# Side-chain swaps in a minibinder against a STAS domain protein

The target is a STAS domain-containing protein from an unclassified Neptuniibacter.

Target sequence: MMDANSVLAMPEELSIANVTEWQQKLGNYLNSVDSVVLDGAQLSRVDTAALQLLTAFCLKAQNLQKSVEWKNPSDSLVKTACQLGLEKTLSLKND

Starting binder sequence: SLIRRLLQLFAKLMVVATDSKDKEEIEELKAELKQLIREAKKAGDKRYKDIIRNSISTLKFLFGDGDDDDAEEIEKILKEAIED

Predicted complex (target, then binder):
């Protein structure tokens, strides 16, 4: 059952070591909700593979007309997204 | 770095292929992707192969079973880039 309040807790590390697992988790989550809420409270380590996955995920959500929101995005995630010009795509551009 | 530039370029390609589907811009970005891959190979930084493999995976995740011609062509470029 879809629940607009369903929040997906992101792991402490998202990297090449686990992106295959998380691609499946993100896909399943996306299909189960009407809008996406990602909880970044624990997410402190990301690498290039993680950024590629998150970008593809957010664009896929956009294709399905599902909004994406972050709770507790880390400063490092936001800074990295901004350095790469991905802050809008990743829904990390907010006041 | 060449690795960061490759990431940015691939992300841009995914955005353009998803949003505007501007064929001229996509062709320009594909050409830039090929050039950047050549630069990475000449520099000897083999880390580009991991990025390319993950790019193939994320491209398939994004476009799924769709018949997007641009996605198929981009995938071909990426697969050829990791062949020696």
């Amino acid at each position: 059952m879809m629940d607009a309040n369903s929040v997906l807790a992101m792991p402490e590390e998202l990297s090449i070591a686990n992106v295959t697992e998380w691609q499946q988790k993100l896909g399943n989550y996306l299909n189960s909700v009407d809008s996406v809420v990602l909880d970044g409270a624990q997410l402190s380590r990301v690498d290039t593979a993680a950024l590629q996955l998150l970008t593809a995920f957010c664009l896929k959500a956009q294709n399905l007309q599902k909004s994406v929101e972050w709770k507790n995005p880390s400063d490092s995630l936001v800074k990295t997204a901004c350095q790469l010009g991905l802050e809008k795509t990743l829904s990390l551009k907010n006041d | 770095s060449l690795i960061r530039r490759l990431l940015q370029l691939f992300a841009k390609l995914m955005v353009v292929a998803t949003d505007s589907k501007d064929k001229e811009e996509i062709e320009e970005l594909k050409a830039e992707l090929k050039q950047l891959i050549r630069e990475a190979k000449k520099a000897g930084d083999k880390r580009y192969k991991d990025i390319i493999r993950n790019s193939i995976s994320t491209l398939k995740f994004l476009f799924g079973d769709g018949d997007d011609d641009d996605a198929e062509e981009i995938e071909k470029i990426l697969k050829e880039a990791i062949e020696d």

Every structure and outcome described here is a computational prediction, not a measurement.

## L62V

The swap L62V, in binder helix 3, underperforms the starting design in silico. Leu62 rests against target Leu59 and Lys60, whereas the shorter valine meets Ala56 instead. Binder Met14 also shifts from target Thr55 to Leu59, and binder Thr58 loses target Leu53. Leucine's reach probably suits this position better, and it stays.

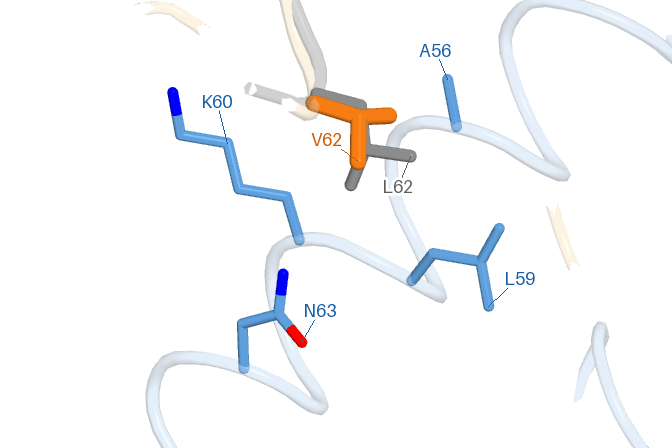
L62V beside target Ala56, Leu59 and Lys60, with the old side chain gray, the new one orange and target residues blue. Only one of the repeated predictions is pictured each time, with dashes for its possible hydrogen bonds; a bond that most other predictions lack is treated as absent in the text.

## Q8W+M14N+T58S+F61Y

With Q8W+M14N+T58S+F61Y, the modelled interaction gets much weaker, and the binder sits differently. In helix 1, Trp8 trades target Leu84 for Leu59 and Thr89, while Asn14 loses target Thr55 and hydrogen-bonds to Lys60. In helix 3, Ser58 has no lasting partner, and Tyr61 leaves the target patch around Gly27, Ala56 and Phe57 for Thr20 and Gln23. No single swap can be blamed, and none is kept.

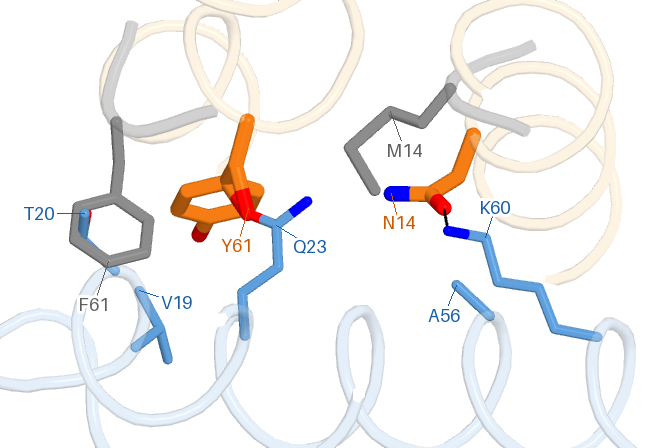
F61Y and M14N near target Thr20, Gln23, Ala56 and Lys60, with the old binder laid onto the new pose.

## S57F

S57F, in helix 3, is predicted to be tolerated, without a gain. Serine's hydrogen bond to target Gln23 gives way to a ring lying against target Val19, Thr20 and Gln23. The added packing may simply offset the lost bond. The starting design remains the running best.

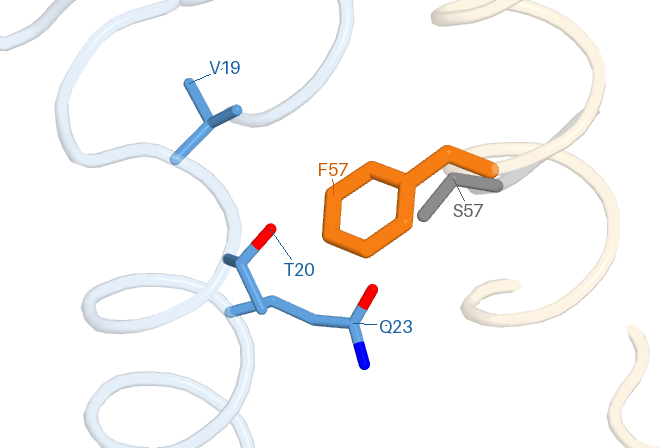
S57F beside target Val19, Thr20 and Gln23.

## F61Q

F61Q is predicted to be severely damaging. Binder Phe61 nestles among target Gln23, Gly27, Leu53, Ala56, Phe57 and Lys60, where the small glycine and alanine plausibly leave room for a ring. With flexible, polar glutamine, the binder cannot be placed reliably, so its new contacts are unknown. Phe61 stays.

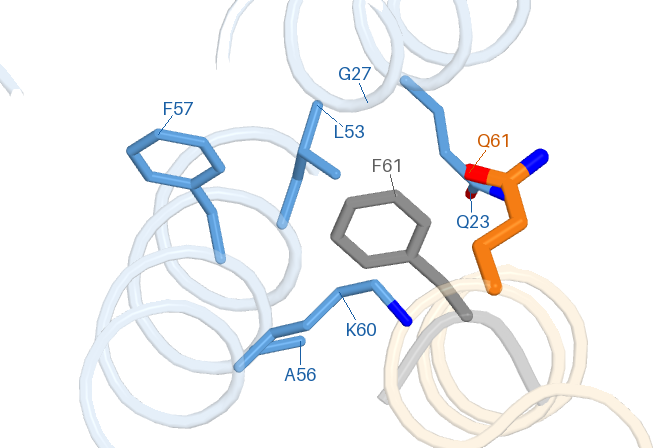
F61Q laid onto the earlier design's pose, among target Gln23, Gly27, Ala56 and Phe57.

## I51H

I51H, in helix 3, outperforms the running best in silico. Isoleucine lies against target Thr48, while histidine only grazes target Ile16. A more polar residue may suit this spot, but the contacts do not explain the gain. His51 is carried forward in the new running best.

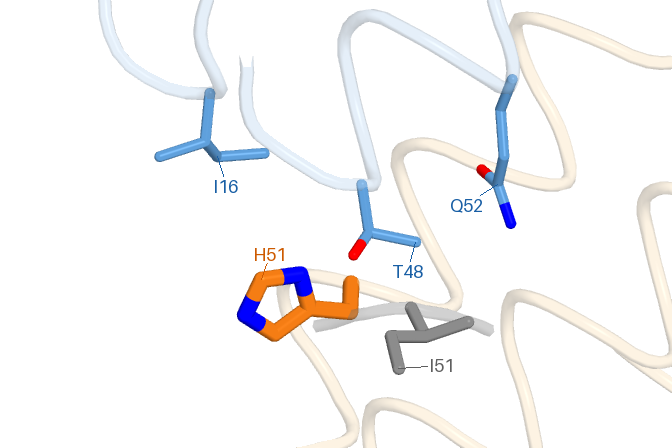
I51H with target Ile16, Thr48 and Gln52.

## L7Y+F10Y+F61R+L62A

The modelled interaction gets weaker with L7Y+F10Y+F61R+L62A, and the binder shifts. In helix 1, Tyr7 leaves target Thr48 and reaches Leu51, Leu84 and Leu86, while Tyr10 keeps phenylalanine's contact with target Gln52. In helix 3, Arg61 merely brushes target Val19 and Thr20, and Ala62 loses leucine's packing. Losses along helix 3 may outweigh the new contacts, and the set is dropped.

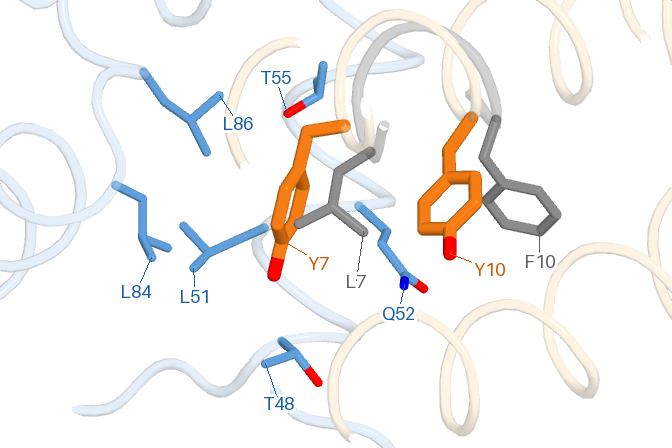
L7Y and F10Y near target Leu51, Gln52, Leu84 and Leu86, with the old binder laid onto the new pose.

## F61Q with His51 present

Repeated on the running best that carries His51, F61Q underperforms in silico. The binder adopts another pose, in which Gln61 touches target Ile16 and Val19 and hydrogen-bonds to Thr20. These contacts apparently cannot replace a ring seated by target Gly27 and Phe57, so binder Phe61 is retained.

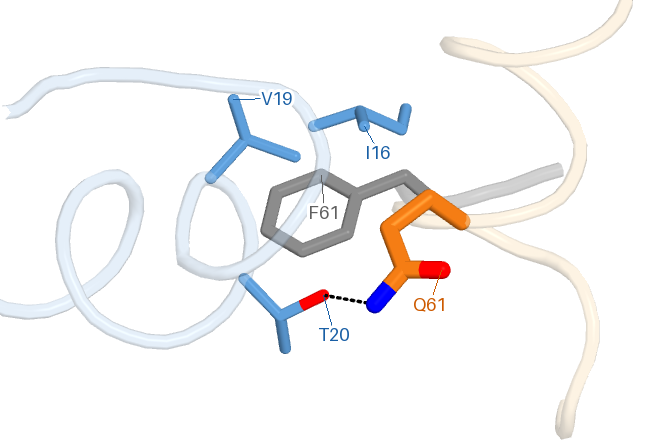
F61Q near target Ile16, Val19 and Thr20, with the old binder laid onto the new pose.

## F10Y

F10Y, in helix 1, leaves the modelled interaction about as strong as before. Either ring leans on target Gln52, and the added hydroxyl finds no hydrogen-bond partner on the target, which may explain the indifference. Small contact changes elsewhere bring no net benefit, and the swap is not adopted.

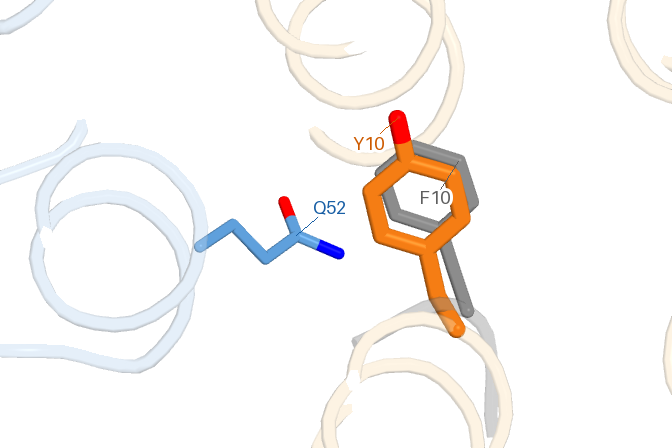
F10Y beside target Gln52.

## F61L

F61L is predicted to be damaging. Leucine still touches target Gln23, Ala56 and Phe57, but loses Gly27, Leu53 and Lys60, including the backbone hydrogen bond to that lysine. Hydrophobicity alone thus seems insufficient, and a flat ring may fit better. The running best is unchanged.

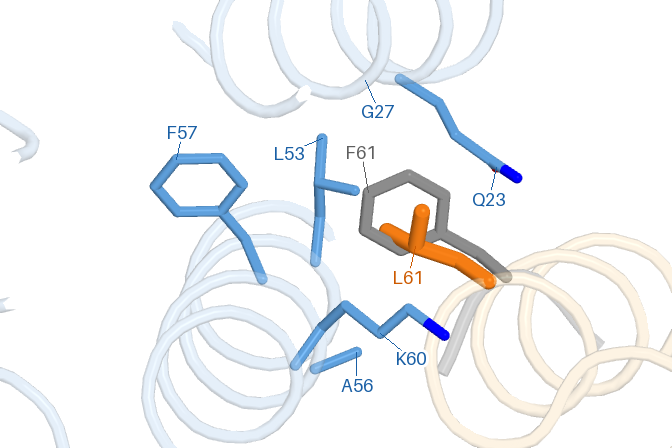
F61L among target Gln23, Gly27, Leu53, Ala56, Phe57 and Lys60.

## R4S+M14I+S55T+S57A

The combination R4S+M14I+S55T+S57A underperforms by a wide margin in silico. Ser4 loses arginine's light touch on the target, and Ile14 meets target Leu59 where methionine spans Gln52, Thr55 and Ala56. Thr55 preserves the bond to target Gln52, but Ala57 can bond to target Gln23 only through backbone. Binder Thr18 and Asp19 also lose their partners, suggesting that helix 1 is less well seated. The set is discarded.

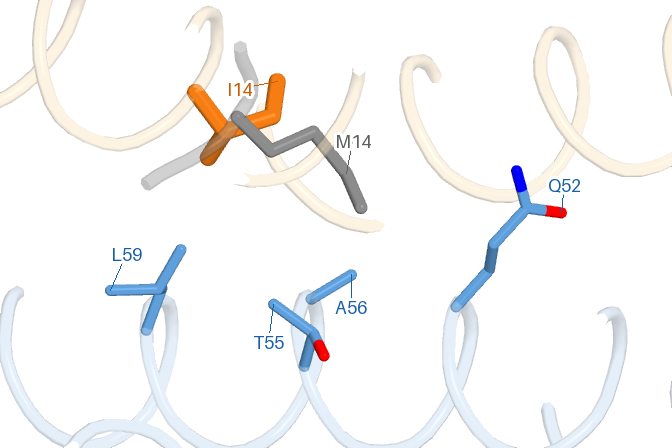
M14I with target Gln52, Thr55, Ala56 and Leu59.

## L7A+F10R+V15N+T58E

L7A+F10R+V15N+T58E is predicted to be highly damaging, and no dependable binding arrangement emerges. In the running best, Leu7, Phe10 and Thr58 surround target Gln52, while Val15 touches target Thr89. Removing nonpolar surface and adding charges around that glutamine could disrupt the interface, although the individual effects cannot be separated. None of these swaps is kept.

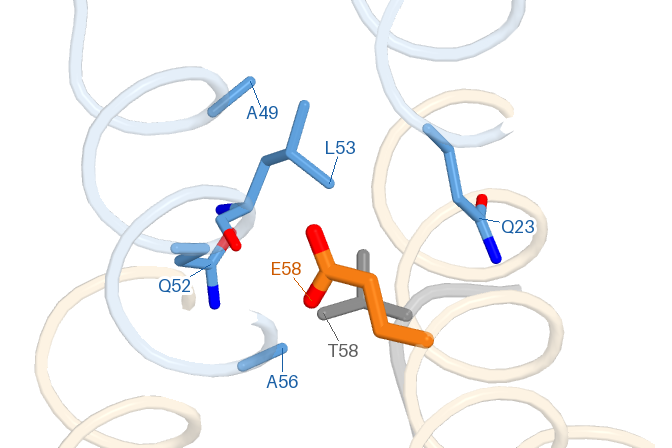
T58E with target Gln23, Gln52, Leu53 and Ala56.

## D19Y+N54H+T58I+F61L

With D19Y+N54H+T58I+F61L, the modelled interaction becomes far weaker. Several contacts are nevertheless added: Tyr19 gains target Leu59, His54 gains target Val19 and Ala49, and Ile58 gains target Leu53 and Ala56. Leu61, however, retains only packing against target Gln23 and the backbone bond to Lys60. Since F61L underperforms alone, it probably contributes, but it need not explain the whole drop. The running best stands.

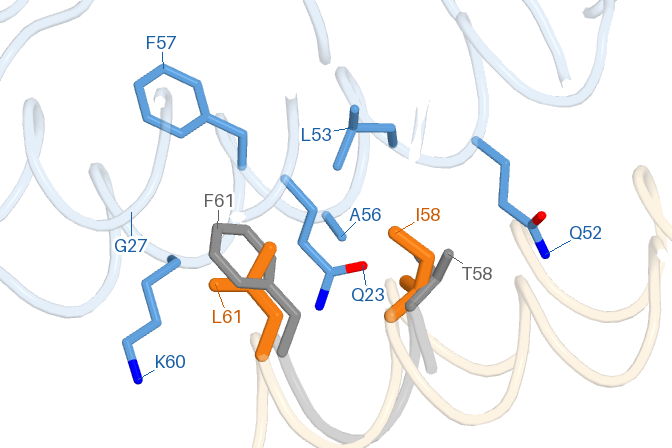
F61L and T58I among target Gln23, Gln52, Leu53, Ala56 and Lys60.

## A11I

A11I, in helix 1, is predicted to be advantageous. Alanine hardly reaches target Thr55, whereas isoleucine fits against target Leu51, Gln52, Thr55 and Leu86. The larger aliphatic group likely fills a partly hydrophobic space that a methyl leaves open. Ile11 joins His51 in the running best.

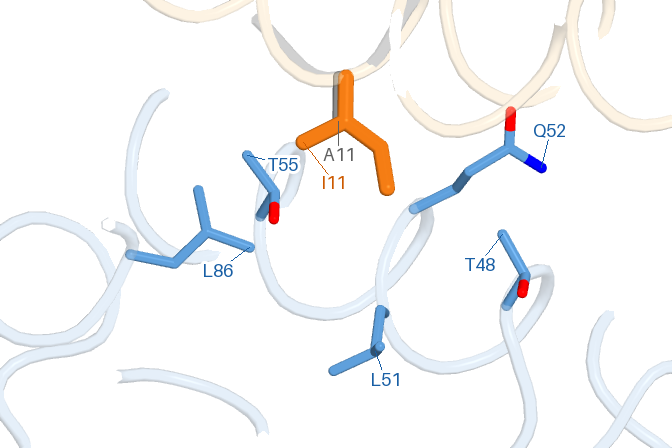
A11I with target Leu51, Gln52, Thr55 and Leu86.

## Q8D+I11Y+T18G+D19E

In silico, Q8D+I11Y+T18G+D19E greatly underperforms the running best. Along helix 1, Asp8 keeps only a faint contact with target Leu84, and Tyr11 bonds to the backbone of target Thr48 but loses Thr55. Gly18 gives up target Leu59, and Glu19 lies against target Leu59 and Gln62 without aspartate's hydrogen bond. Tyrosine's bulk or glycine's poor helix propensity might be responsible. The set is not carried forward.

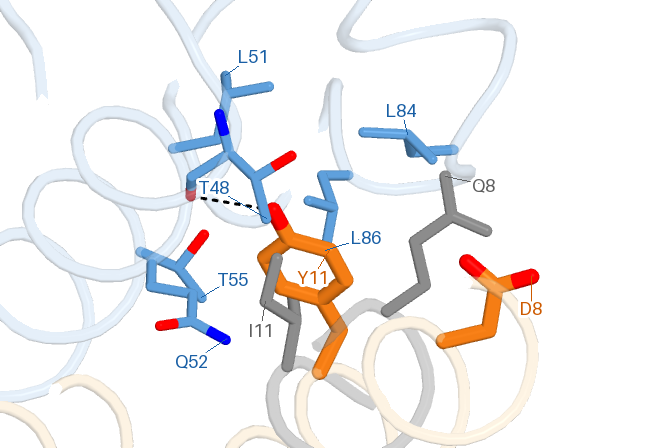
I11Y and Q8D near target Thr48, Leu51, Leu84 and Leu86.

## L7N+V15I+T18H+T58N

The modelled interaction gets stronger with L7N+V15I+T18H+T58N. Where leucine and threonine offer only packing, Asn7 hydrogen-bonds to target Thr48 and Gln52, and Asn58 to target Gln23 and Gln52. Amides both donate and accept hydrogen bonds, which plausibly suits these polar partners.

Ile15 turns valine's glancing contacts with target Thr55 and Thr89 into closer packing. His18 keeps contact with target Leu59, bonds to its backbone and to Asn63, and touches Gln62, although binder Asp19 loses its bond to that glutamine. The gain belongs to the set, and all four swaps enter the running best.

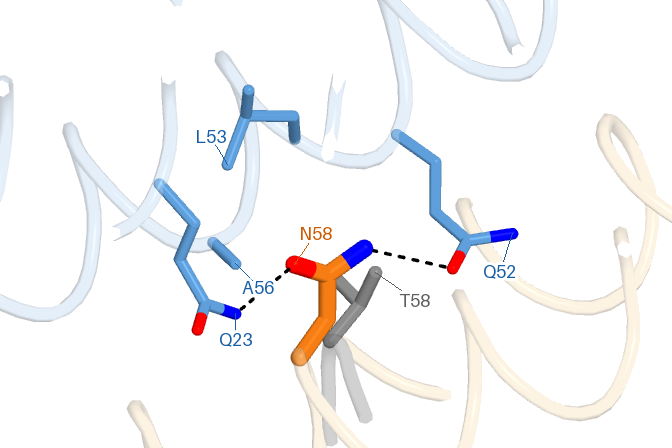
T58N with target Gln23, Gln52, Leu53 and Ala56.

## I3M+R4Y+F10M+S57Q

I3M+R4Y+F10M+S57Q is predicted to be tolerated, with no clear advantage. Met3 skims target Thr48, and Tyr4 adds target Leu84 to arginine's contact with Thr48. Met10 still covers target Gln52, and Gln57 still bonds to target Gln23, though binder Asn58 loses its bond there. The replacements seem to do much the same work as the originals and are not adopted.

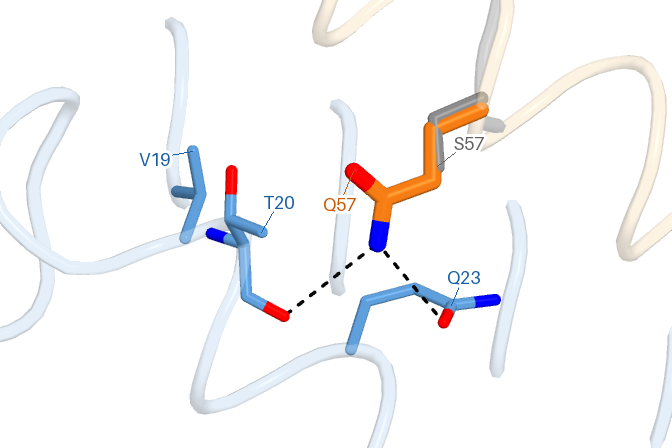
S57Q beside target Val19, Thr20 and Gln23.

## F61H

F61H performs on a par with the running best in silico. Histidine touches and hydrogen-bonds to target Gln23 but gives up Gly27, Ala56, Phe57 and Lys60. The new bond may compensate, or the swaps already adopted may lessen reliance on this position; the contacts do not settle which. Binder Phe61 stays.

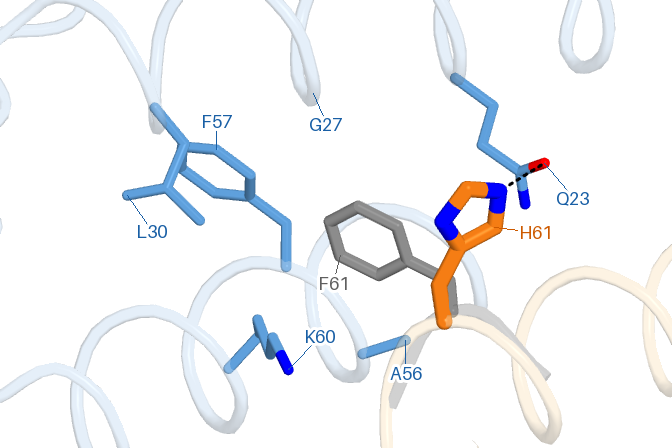
F61H among target Gln23, Gly27, Ala56, Phe57 and Lys60.

## L7N+A11I+V15I+T18H+I51H+T58N

The overall best design carries L7N+A11I+V15I+T18H+I51H+T58N. It far outperforms the starting design in silico, and its interface is predicted with confidence.

Final binder sequence: SLIRRLNQLFIKLMIVAHDSKDKEEIEELKAELKQLIREAKKAGDKRYKDHIRNSISNLKFLFGDGDDDDAEEIEKILKEAIED

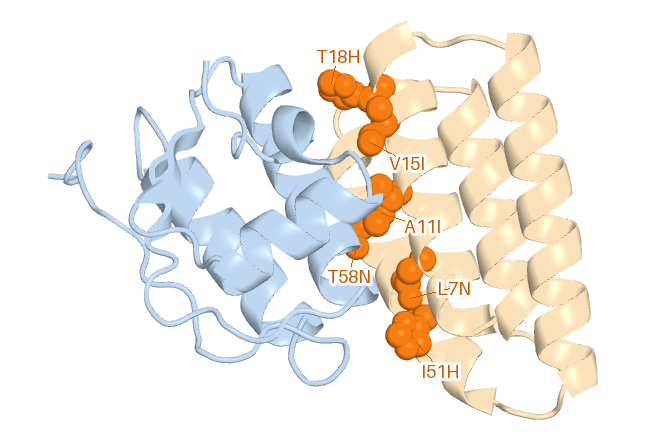
The whole final complex, with the target pale blue, the binder pale orange and side chains that differ from the start as orange spheres.

## What the target wants from a binder

The predictions favor a binder whose helices 1 and 3 surround target Gln52 with neutral hydrogen-bonding groups and nonpolar packing. Binder Asn7, Ser55 and Asn58 supply the bonds, while Phe10, Ile11 and Met14 supply the packing. The clearest single lesson is the predicted benefit of isoleucine over alanine at position 11, facing target Leu51 and Leu86. Binder His51 also helps on its own, for unclear reasons. Binder Ile15, by target Thr55 and Thr89, and binder His18, by target Leu59 and Asn63, are supported only as a group with the asparagines.

At binder position 61, the models favor phenylalanine against target Gly27, Ala56 and Phe57, with histidine an equal substitute in the final design, the only setting in which it is tried. Positions 10 and 57 are more permissive, accepting tyrosine or methionine and phenylalanine or glutamine, respectively.

The predictions argue against glutamine or leucine at binder position 61 and valine in place of Leu62. Less specifically, they disfavor the combinations that replace binder Met14, put glycine in helix 1 or bring charges to positions 10 and 58. Extra contacts in one place do not guarantee stronger predicted binding when established packing is lost in another.